# Nanobody edits against dynein light chain roadblock

Target, dynein light chain roadblock from Arthropoda: MANQLEETLKRIQSSDGVEGFIVLNNDGVPIKSTIEHSTAVRYSGMIQMLIGPSKQMHKQFNAKDELKSMRLRTKKKEIIIVLDKLYTMIVIQNPTGAKPPI

Starting nanobody, numbered sequentially along the chain: QVQLVESGGGLVQPGGSLRLSCVDSRSTSNLQIRNWYRQAPGKERELVAALILQMIRNYADSVKGRFTISRDNAKNTVYLQMRDLKPEDTAVYYCNLEIVLSEEPSPWGQGTQVTVSS

Computed backbone of the complex, before any changes:
Amino acid sequence: MANQLEETLKRIQSSDGVEGFIVLNNDGVPIKSTIEHSTAVRYSGMIQMLIGPSKQMHKQFNAKDELKSMRLRTKKKEIIIVLDKLYTMIVIQNPTGAKPPI
Amino acid sequence: QVQLVESGGGLVQPGGSLRLSCVDSRSTSNLQIRNWYRQAPGKERELVAALILQMIRNYADSVKGRFTISRDNAKNTVYLQMRDLKPEDTAVYYCNLEIVLSEEPSPWGQGTQVTVSS
Repeated sequence: MANQLEETLKRIQSSDGVEGFIVLNNDGVPIKSTIEHSTAVRYSGMIQMLIGPSKQMHKQFNAKDELKSMRLRTKKKEIIIVLDKLYTMIVIQNPTGAKPPI
Repeated sequence: QVQLVESGGGLVQPGGSLRLSCVDSRSTSNLQIRNWYRQAPGKERELVAALILQMIRNYADSVKGRFTISRDNAKNTVYLQMRDLKPEDTAVYYCNLEIVLSEEPSPWGQGTQVTVSS
């Protein structure tokens, strides 16, 4: 039933430096999370506010291209936001080095 | 039409290097995991490297420090750079695409043979 789905999510969670993830549906509602609920709601709300303006800004630079992901690097954490047709996935990761390979 | 094309395999001496390529232009999902597997004669297929969400890299312990997974953003191409190759790395190497939160099949390519011998 959901064995492939759960195995894939477990691989993401156990990846080096990953603290947790949140999956949002198209309405911005968390449908899956490994992060404490109140924190997940905060991340979801703040990131939802960021997505629309980011898409609009990118569209003005290149209307034929499409924003696929955003990466926010802070002093202590990296927040990876992957935009997909059906879902938005947010992954919280500790930096594992000075800079990741490109 | 052809969806997965592995290439770059060949015969190489111990200590040598190869770079494998995998082209797959079929995916429309950004929630993807790109994997390299290998299957040696008489052994089960094993995961070698994964590029998760195009940003997070995982490796099997047997290849850490020797293999590097990467991608070319423009070409839907994933690479496996193999260095310091050993006879135990001899196998058919397969790339594989998984879509997170999808019931779509995970297609396999034909594979590319890597042979490490003197």

Every structure and binding outcome here is a computed prediction, not a measurement.

## 1. Leu31→Ala

With Leu31→Ala in CDR1, predicted binding is much weaker than for the starting design, the current lead. Leucine nestles against target Val82, Asp84, Tyr87 and Met89, whereas the mutant cannot be placed confidently. Alanine is probably too short to fill this largely hydrophobic patch.

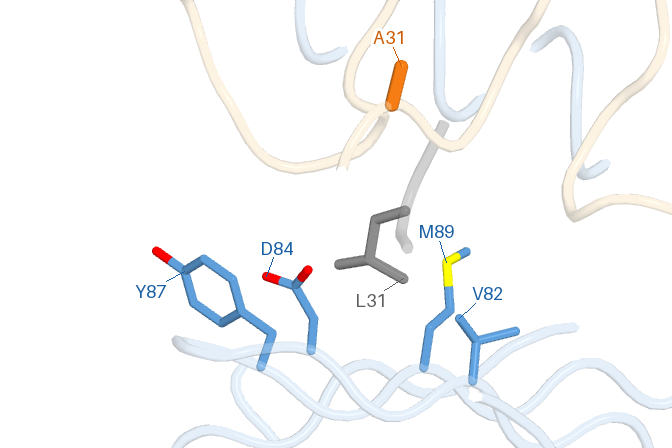
Leu31→Ala is overlaid on the earlier pose near target Val82, Asp84, Tyr87 and Met89, with the old side chain gray, the new orange and target residues blue. Dashes in these pictures mark polar contacts in a single prediction; some don't hold up in repeat predictions, and the text doesn't count them.

## 2. Asn35→Gln

Asn35→Gln in CDR1 is predicted to impair binding. Asparagine only grazes Arg11 on the target's helix, and glutamine offers the same amide on a longer stem. The mutant has no reliable pose, and so faint an original contact does not explain the loss.

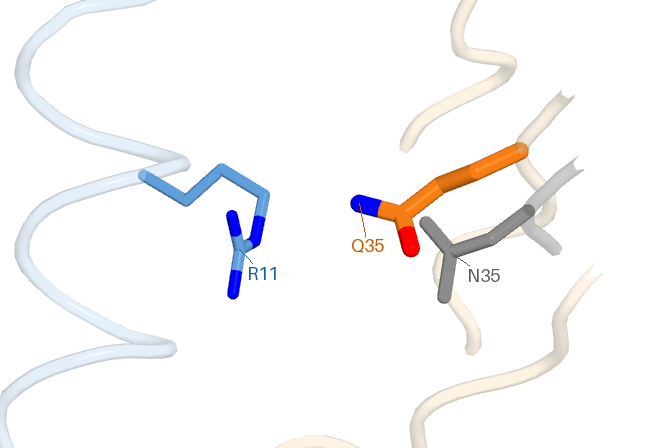
Asn35→Gln is shown beside target Arg11.

## 3. Leu31→Lys, Ile52→Leu and Asn58→Val

Combining Leu31→Lys in CDR1 with Ile52→Leu and Asn58→Val in CDR2 gives a far poorer predicted binder, with no dependable pose. In the current lead, Leu31 fills its hydrophobic patch, Ile52 touches target Ile12, and Asn58 hydrogen-bonds to target Ser15. Lysine brings charge to a nonpolar site and valine lacks a polar side chain, but this mutant cannot apportion the blame.

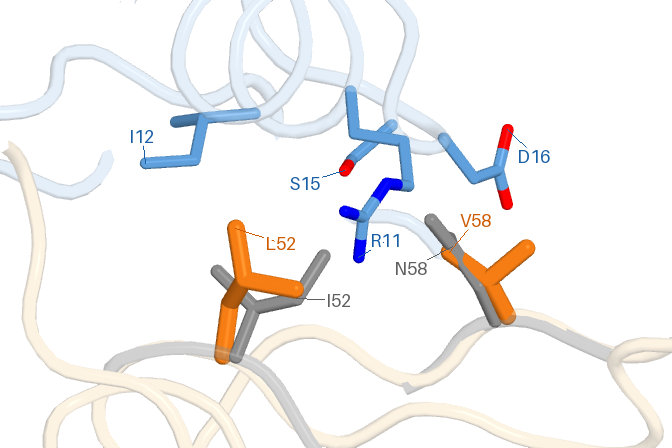
Asn58→Val and Ile52→Leu are overlaid on the earlier pose near target Arg11, Ile12, Ser15 and Asp16.

## 4. Thr28→Asn and Ser29→Phe

Predicted affinity decreases with the CDR1 edits Thr28→Asn and Ser29→Phe. Threonine has no stable target contact, and asparagine merely brushes target Lys68. Serine hydrogen-bonds to Asp84 in a target loop, which phenylalanine only skims. A bulky nonpolar ring may suit that carboxylate poorly, though either edit could contribute.

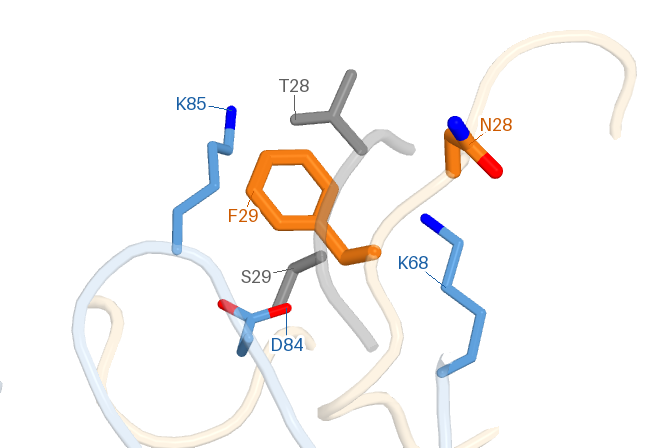
Ser29→Phe and Thr28→Asn appear with target Lys68, Asp84 and Lys85.

## 5. Thr28→Tyr and Ser29→Gly

Thr28→Tyr with Ser29→Gly leaves predicted binding about the same, and the current lead stays. Neither residue at position 28 engages the target steadily. Glycine gives up the hydrogen bond to target Asp84, and binder Ile52 loses contact with target Ile12. The serine's bond therefore seems dispensable, at least in this combination.

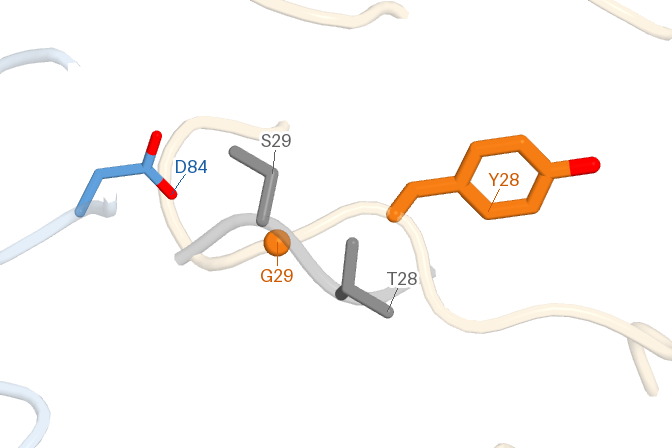
Ser29→Gly and Thr28→Tyr are drawn with target Asp84.

## 6. Ser29→His and Ile52→Tyr

The modelled interface deteriorates with Ser29→His and Ile52→Tyr. Rings replace both the serine bonded to target Asp84 and the isoleucine resting on target Ile12. Either might be too bulky, but without a trustworthy pose or separate edits, the cause stays open.

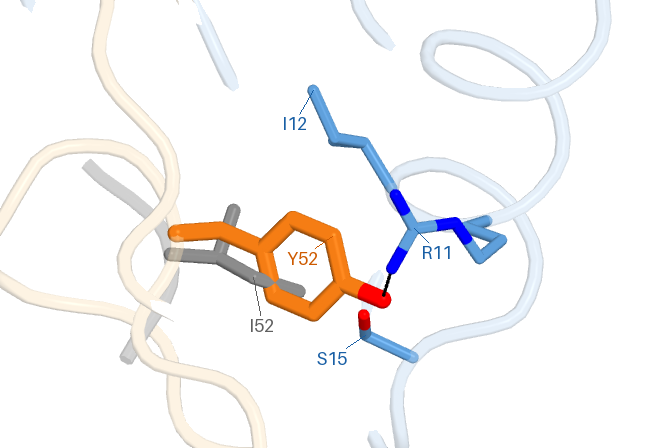
Ile52→Tyr is shown near target Arg11, Ile12 and Ser15.

## 7. Glu98→Val and Leu101→Asn

The CDR3 pair Glu98→Val and Leu101→Asn makes a poorer predicted binder. Glutamate forms a salt bridge with target Arg11, while leucine lies against target Leu5, Val23 and Tyr87. The mutant, whose placement is uncertain, reverses the polarity at both positions, so either mismatch could be responsible.

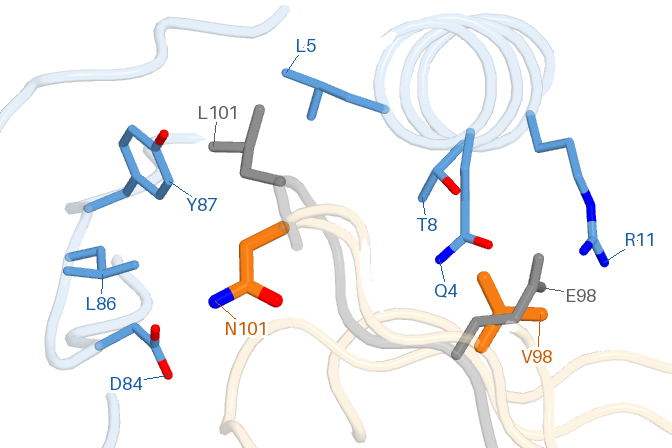
Leu101→Asn and Glu98→Val appear with target Gln4, Leu5, Thr8, Arg11, Asp84, Leu86 and Tyr87.

## 8. Leu31→Lys

Leu31→Lys alone sharply decreases predicted affinity. Leucine's fit against target Val82, Asp84, Tyr87 and Met89 gives way to no convincing pose, despite the acidic partner Asp84 might offer. This edit could by itself account for mutant 3. Together with the alanine result, it suggests that the site needs both bulk and hydrophobicity.

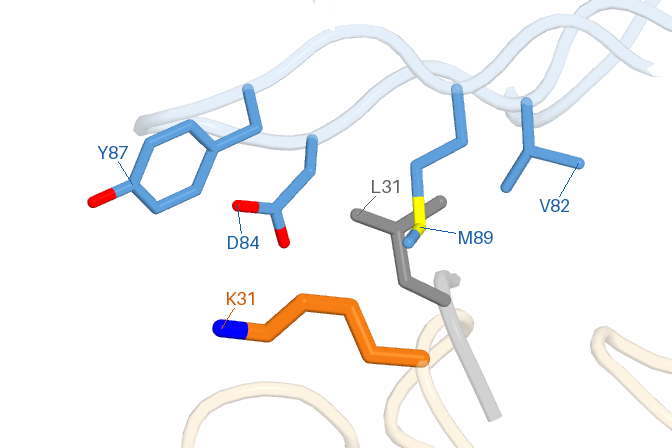
Leu31→Lys is shown with target Val82, Asp84, Tyr87 and Met89.

## 9. Met55→Glu and Leu101→Phe

With Met55→Glu in CDR2 and Leu101→Phe in CDR3, the modelled interface improves, and this mutant becomes the current lead. Methionine simply rests on Arg71 and Ile80 in the target's strands. Glutamate keeps the Ile80 contact, hydrogen-bonds to target Ser69, and engages target Arg71 through a salt bridge and a backbone hydrogen bond. Phenylalanine meets target Leu5, Val23 and Tyr87 as leucine does, but with a broader surface.

Elsewhere, binder Lys64 gains a salt bridge to target Asp16, Asn58 loses its hydrogen bond to target Ser15, and Val100 leaves target Ile12. Glutamate's charge pairing is a plausible source of the gain, but neither edit is isolated.

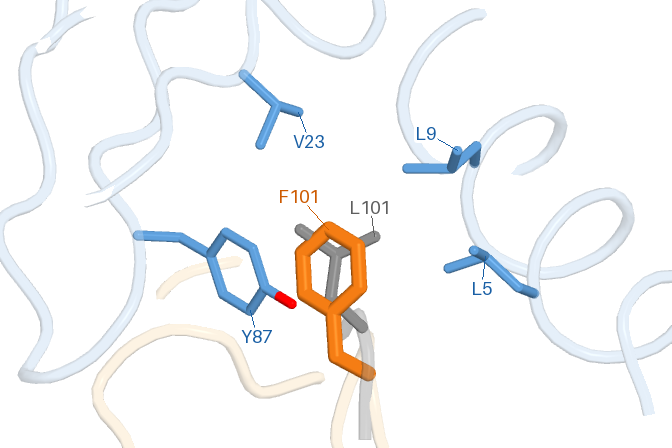
Leu101→Phe is drawn with target Leu5, Leu9, Val23 and Tyr87.

## 10. Glu55→Met, Phe101→Leu and Glu104→Pro

Predicted binding is weaker when the reversions Glu55→Met and Phe101→Leu accompany Glu104→Pro in CDR3. Methionine forfeits the polar bonds to target Ser69 and Arg71, and leucine reaches target Leu5 and Tyr87 but misses Val23. Proline drops a faint contact with target Gln4, while binder Ile56 picks up target Val91. The result supports keeping Glu55 and Phe101, although proline may share the blame.

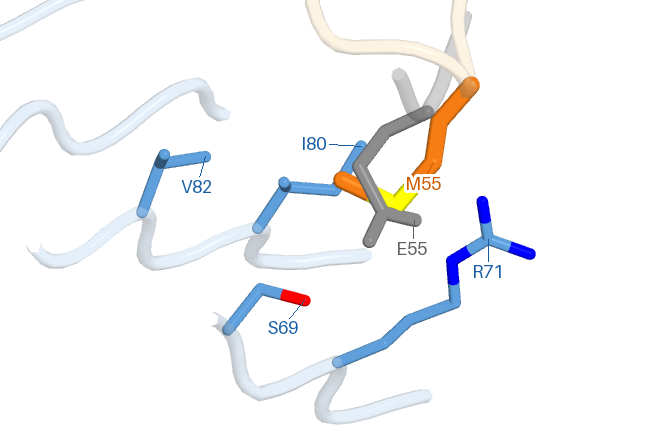
Glu55→Met is shown with target Ser69, Arg71, Ile80 and Val82.

## 11. Ile33→Leu

Ile33→Leu in CDR1 increases predicted affinity and is carried into the current lead. Isoleucine contacts target Ile12, whereas leucine spans both Ile12 and Thr8, one helical turn apart. The side chains are isomers, so the gain probably comes from shape: branching farther from the backbone lets leucine cover more of the helix.

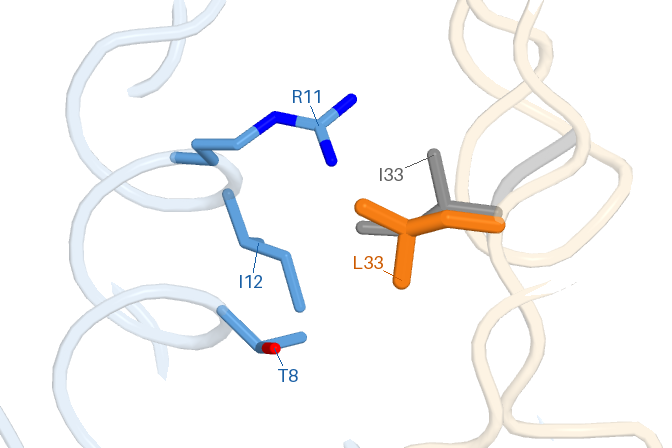
Ile33→Leu appears beside target Thr8, Arg11 and Ile12.

## 12. Ile52→Leu and Glu103→Phe

Ile52→Leu together with Glu103→Phe in CDR3 is predicted to impair binding. Leucine preserves the contact with target Ile12, and phenylalanine reaches target Met1 where glutamate had no steady partner. Binder Val100 gains contact with target Thr8, but Glu98 loses its hydrogen bond to that residue. The added packing brings no net benefit, and the contacts do not single out a cause.

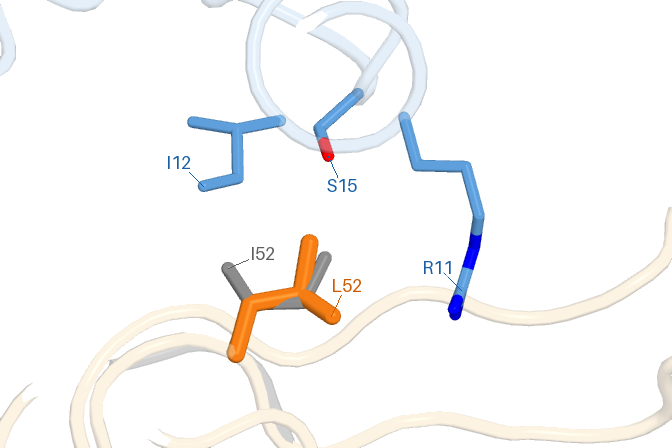
Ile52→Leu is drawn with target Arg11, Ile12 and Ser15.

## 13. Glu98→Asn

Predicted affinity is essentially unchanged by Glu98→Asn, so the current lead keeps glutamate. Its hydrogen bond to target Thr8 and salt bridge to target Arg11 fade to glancing contacts with the shorter, neutral asparagine, while binder Leu33 gains packing against Arg11. The salt bridge appears replaceable, perhaps because that packing compensates.

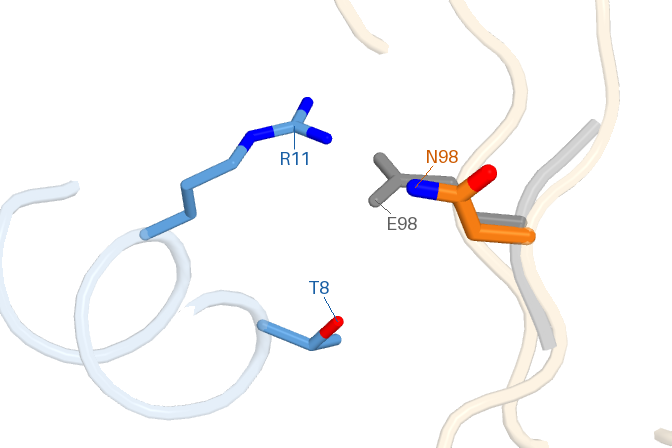
Glu98→Asn is shown with target Thr8 and Arg11.

## 14. Leu33→Arg

The modelled interface deteriorates severely with Leu33→Arg. Leucine's packing on target Thr8 and Ile12 is replaced by an arginine pressed against the like-charged target Arg11, and binder Asn35 loses its hydrogen bond to Arg11. Binder Gln54 newly bonds to target Lys68, and Val100 meets target Thr8 and Leu9, but repulsion and lost hydrophobic cover probably outweigh these gains.

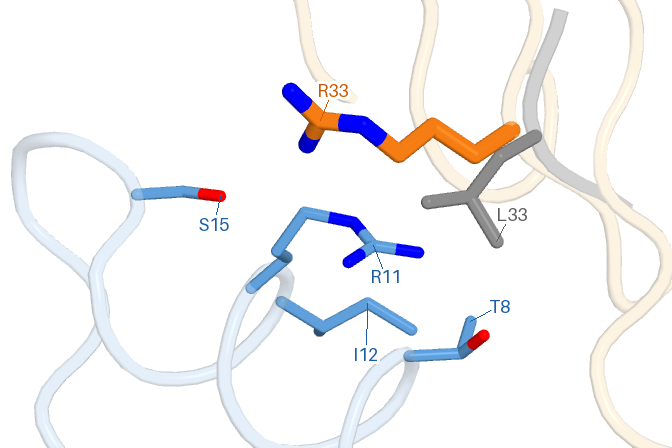
Leu33→Arg appears with target Thr8, Arg11, Ile12 and Ser15.

## 15. Ile52→Ser and Glu55→Gln

Ile52→Ser plus Glu55→Gln yields a poorer predicted binder. Serine scarcely reaches target Ile12 and Ser15, giving up isoleucine's packing. Glutamine still hydrogen-bonds to target Ser69 and Arg71, but lacks the salt bridge and the Ile80 contact. Target Arg11 trades binder Asn35 for Leu33, Tyr37 and Leu47. Lost hydrophobic contact and lost charge are both plausible causes.

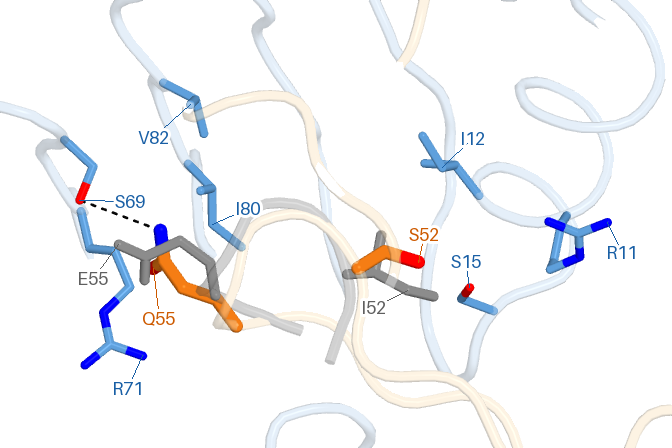
Glu55→Gln and Ile52→Ser are drawn with target Arg11, Ile12, Ser15, Ser69, Arg71, Ile80 and Val82.

## 16. Leu53→His

After Leu53→His in CDR2, predicted binding is far weaker. Leucine links Ile12 on the target's helix with Val82 and Met89 on its strands. Histidine retains Val82 and hydrogen-bonds to target Ser69, but abandons Ile12 and Met89. Binder Leu33 and Ile52 also lose Ile12, and target Arg11 exchanges binder Asn35 for Leu33, Leu47 and Ala50. The polar ring seems to break up a hydrophobic cluster that a new hydrogen bond cannot replace.

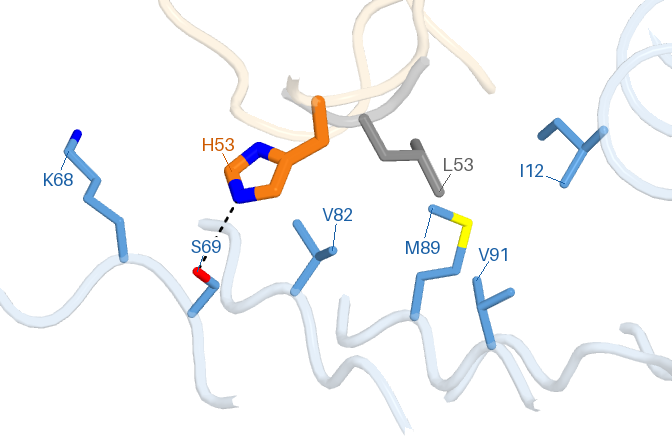
Leu53→His is shown with target Ile12, Lys68, Ser69, Val82, Met89 and Val91.

## 17. Ile52→Phe

Predicted affinity decreases with Ile52→Phe. The ring keeps target Ile12 and adds Met89, yet binder Leu31 loses target Tyr87, Leu33 loses target Thr8, and Asn35 loses its bond to target Arg11. Binder Leu47 and Ala50 move against Arg11, and Glu55 approaches the like-charged target Glu78. The extra bulk apparently shifts the interface at its neighbours' expense.

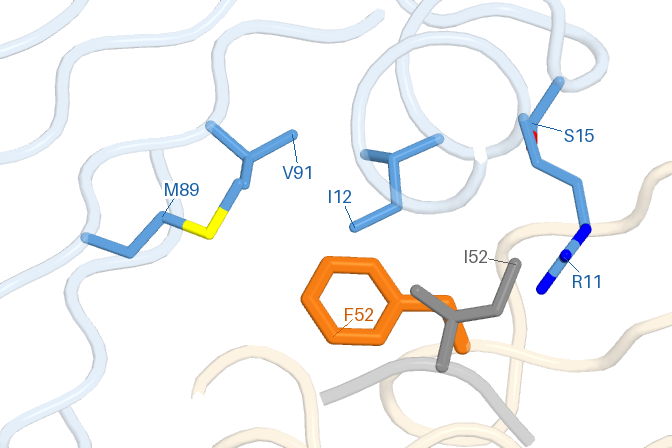
Ile52→Phe appears with target Arg11, Ile12, Ser15, Met89 and Val91.

## 18. Gln54→Gly, Asn58→Asp and Glu98→Asn

Gln54→Gly and Asn58→Asp in CDR2, combined with Glu98→Asn, give a better predicted binder that becomes the current lead. Glycine sheds a marginal contact with target Lys68. Aspartate stays against target Ser15 and adds a hydrogen bond to the backbone of target Asp16. Asparagine hydrogen-bonds to target Arg11, replacing glutamate's salt bridge and its bond to target Thr8.

Binder Leu33 gains packing on Arg11 and Val100 on Thr8. However, binder Lys64 loses its salt bridge to Asp16, and the binder's framework Arg71 nears the like-charged target Lys68. Since Glu98→Asn alone is neutral, the gain probably involves the CDR2 edits, whose shares remain unresolved.

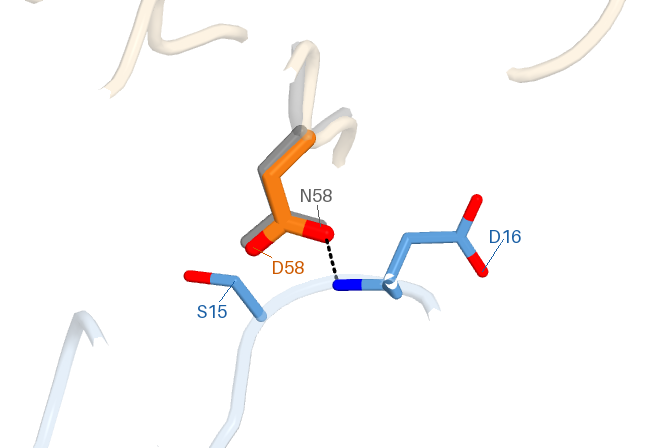
Asn58→Asp is drawn with target Ser15 and Asp16.

## 19. Gln32→Asn

Gln32→Asn in CDR1 makes no appreciable difference to predicted binding and is not kept. Neither amide holds a target contact, which fits the result. Binder Glu103 newly touches target Met1, with no evident benefit.

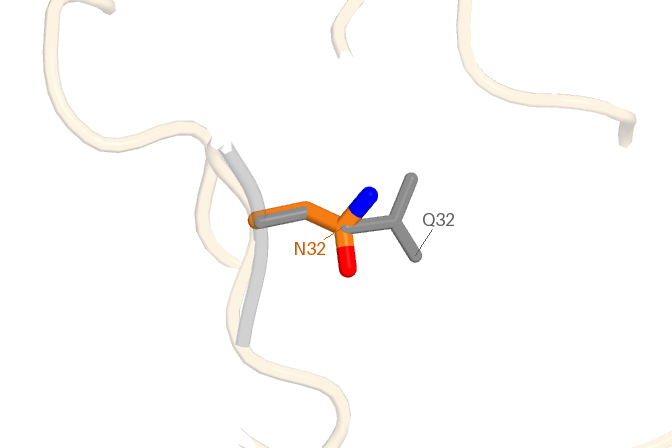
Gln32→Asn is shown with no target residue close enough to draw.

## The best design and what the target favors

Mutant 18 is the best overall, carrying Ile33→Leu, Gln54→Gly, Met55→Glu, Asn58→Asp, Glu98→Asn and Leu101→Phe. Its predicted binding is much stronger than the starting design's, though confidence in the modelled interface is only moderate.

Final sequence: QVQLVESGGGLVQPGGSLRLSCVDSRSTSNLQLRNWYRQAPGKERELVAALILGEIRDYADSVKGRFTISRDNAKNTVYLQMRDLKPEDTAVYYCNLNIVFSEEPSPWGQGTQVTVSS

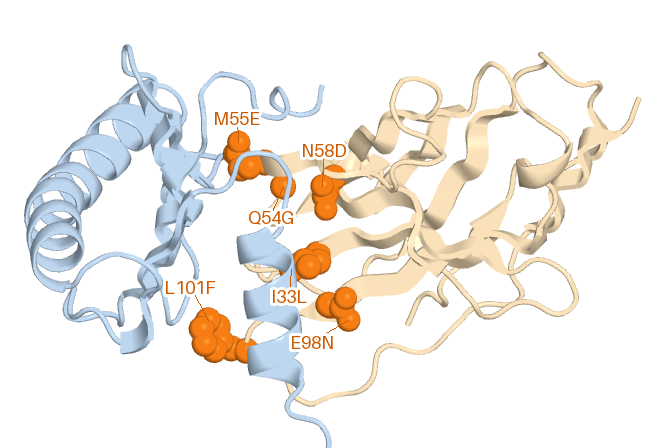
The final complex shows the target in pale blue and the binder in pale orange, with side chains that differ from the start as orange spheres.

The predictions favor a hydrophobic centre of well-fitted side chains. Binder Leu31 covers target Val82, Tyr87 and Met89, Leu53 links target Ile12 to Val82 and Met89, and Leu33 lies along target Thr8, Arg11 and Ile12. Isoleucine remains the preferred residue at binder position 52, and Phe101 suits the patch of target Leu5, Val23 and Tyr87, although it is never tested alone.

Around that centre, the models favor polar partners: binder Glu55 for target Ser69 and Arg71, Asp58 for the Ser15–Asp16 loop, and Asn35 and Asn98 for Arg11. Support for Glu55 and Asp58 comes from combined edits, and position 98 need not be charged.

The predictions argue against shrinking or charging binder Leu31, placing a polar ring at 53, putting positive charge at 33 beside target Arg11, lengthening Asn35, and adding aromatic bulk at 52 or, less certainly, at 29. A new contact is not favored when it displaces the surrounding hydrophobic packing.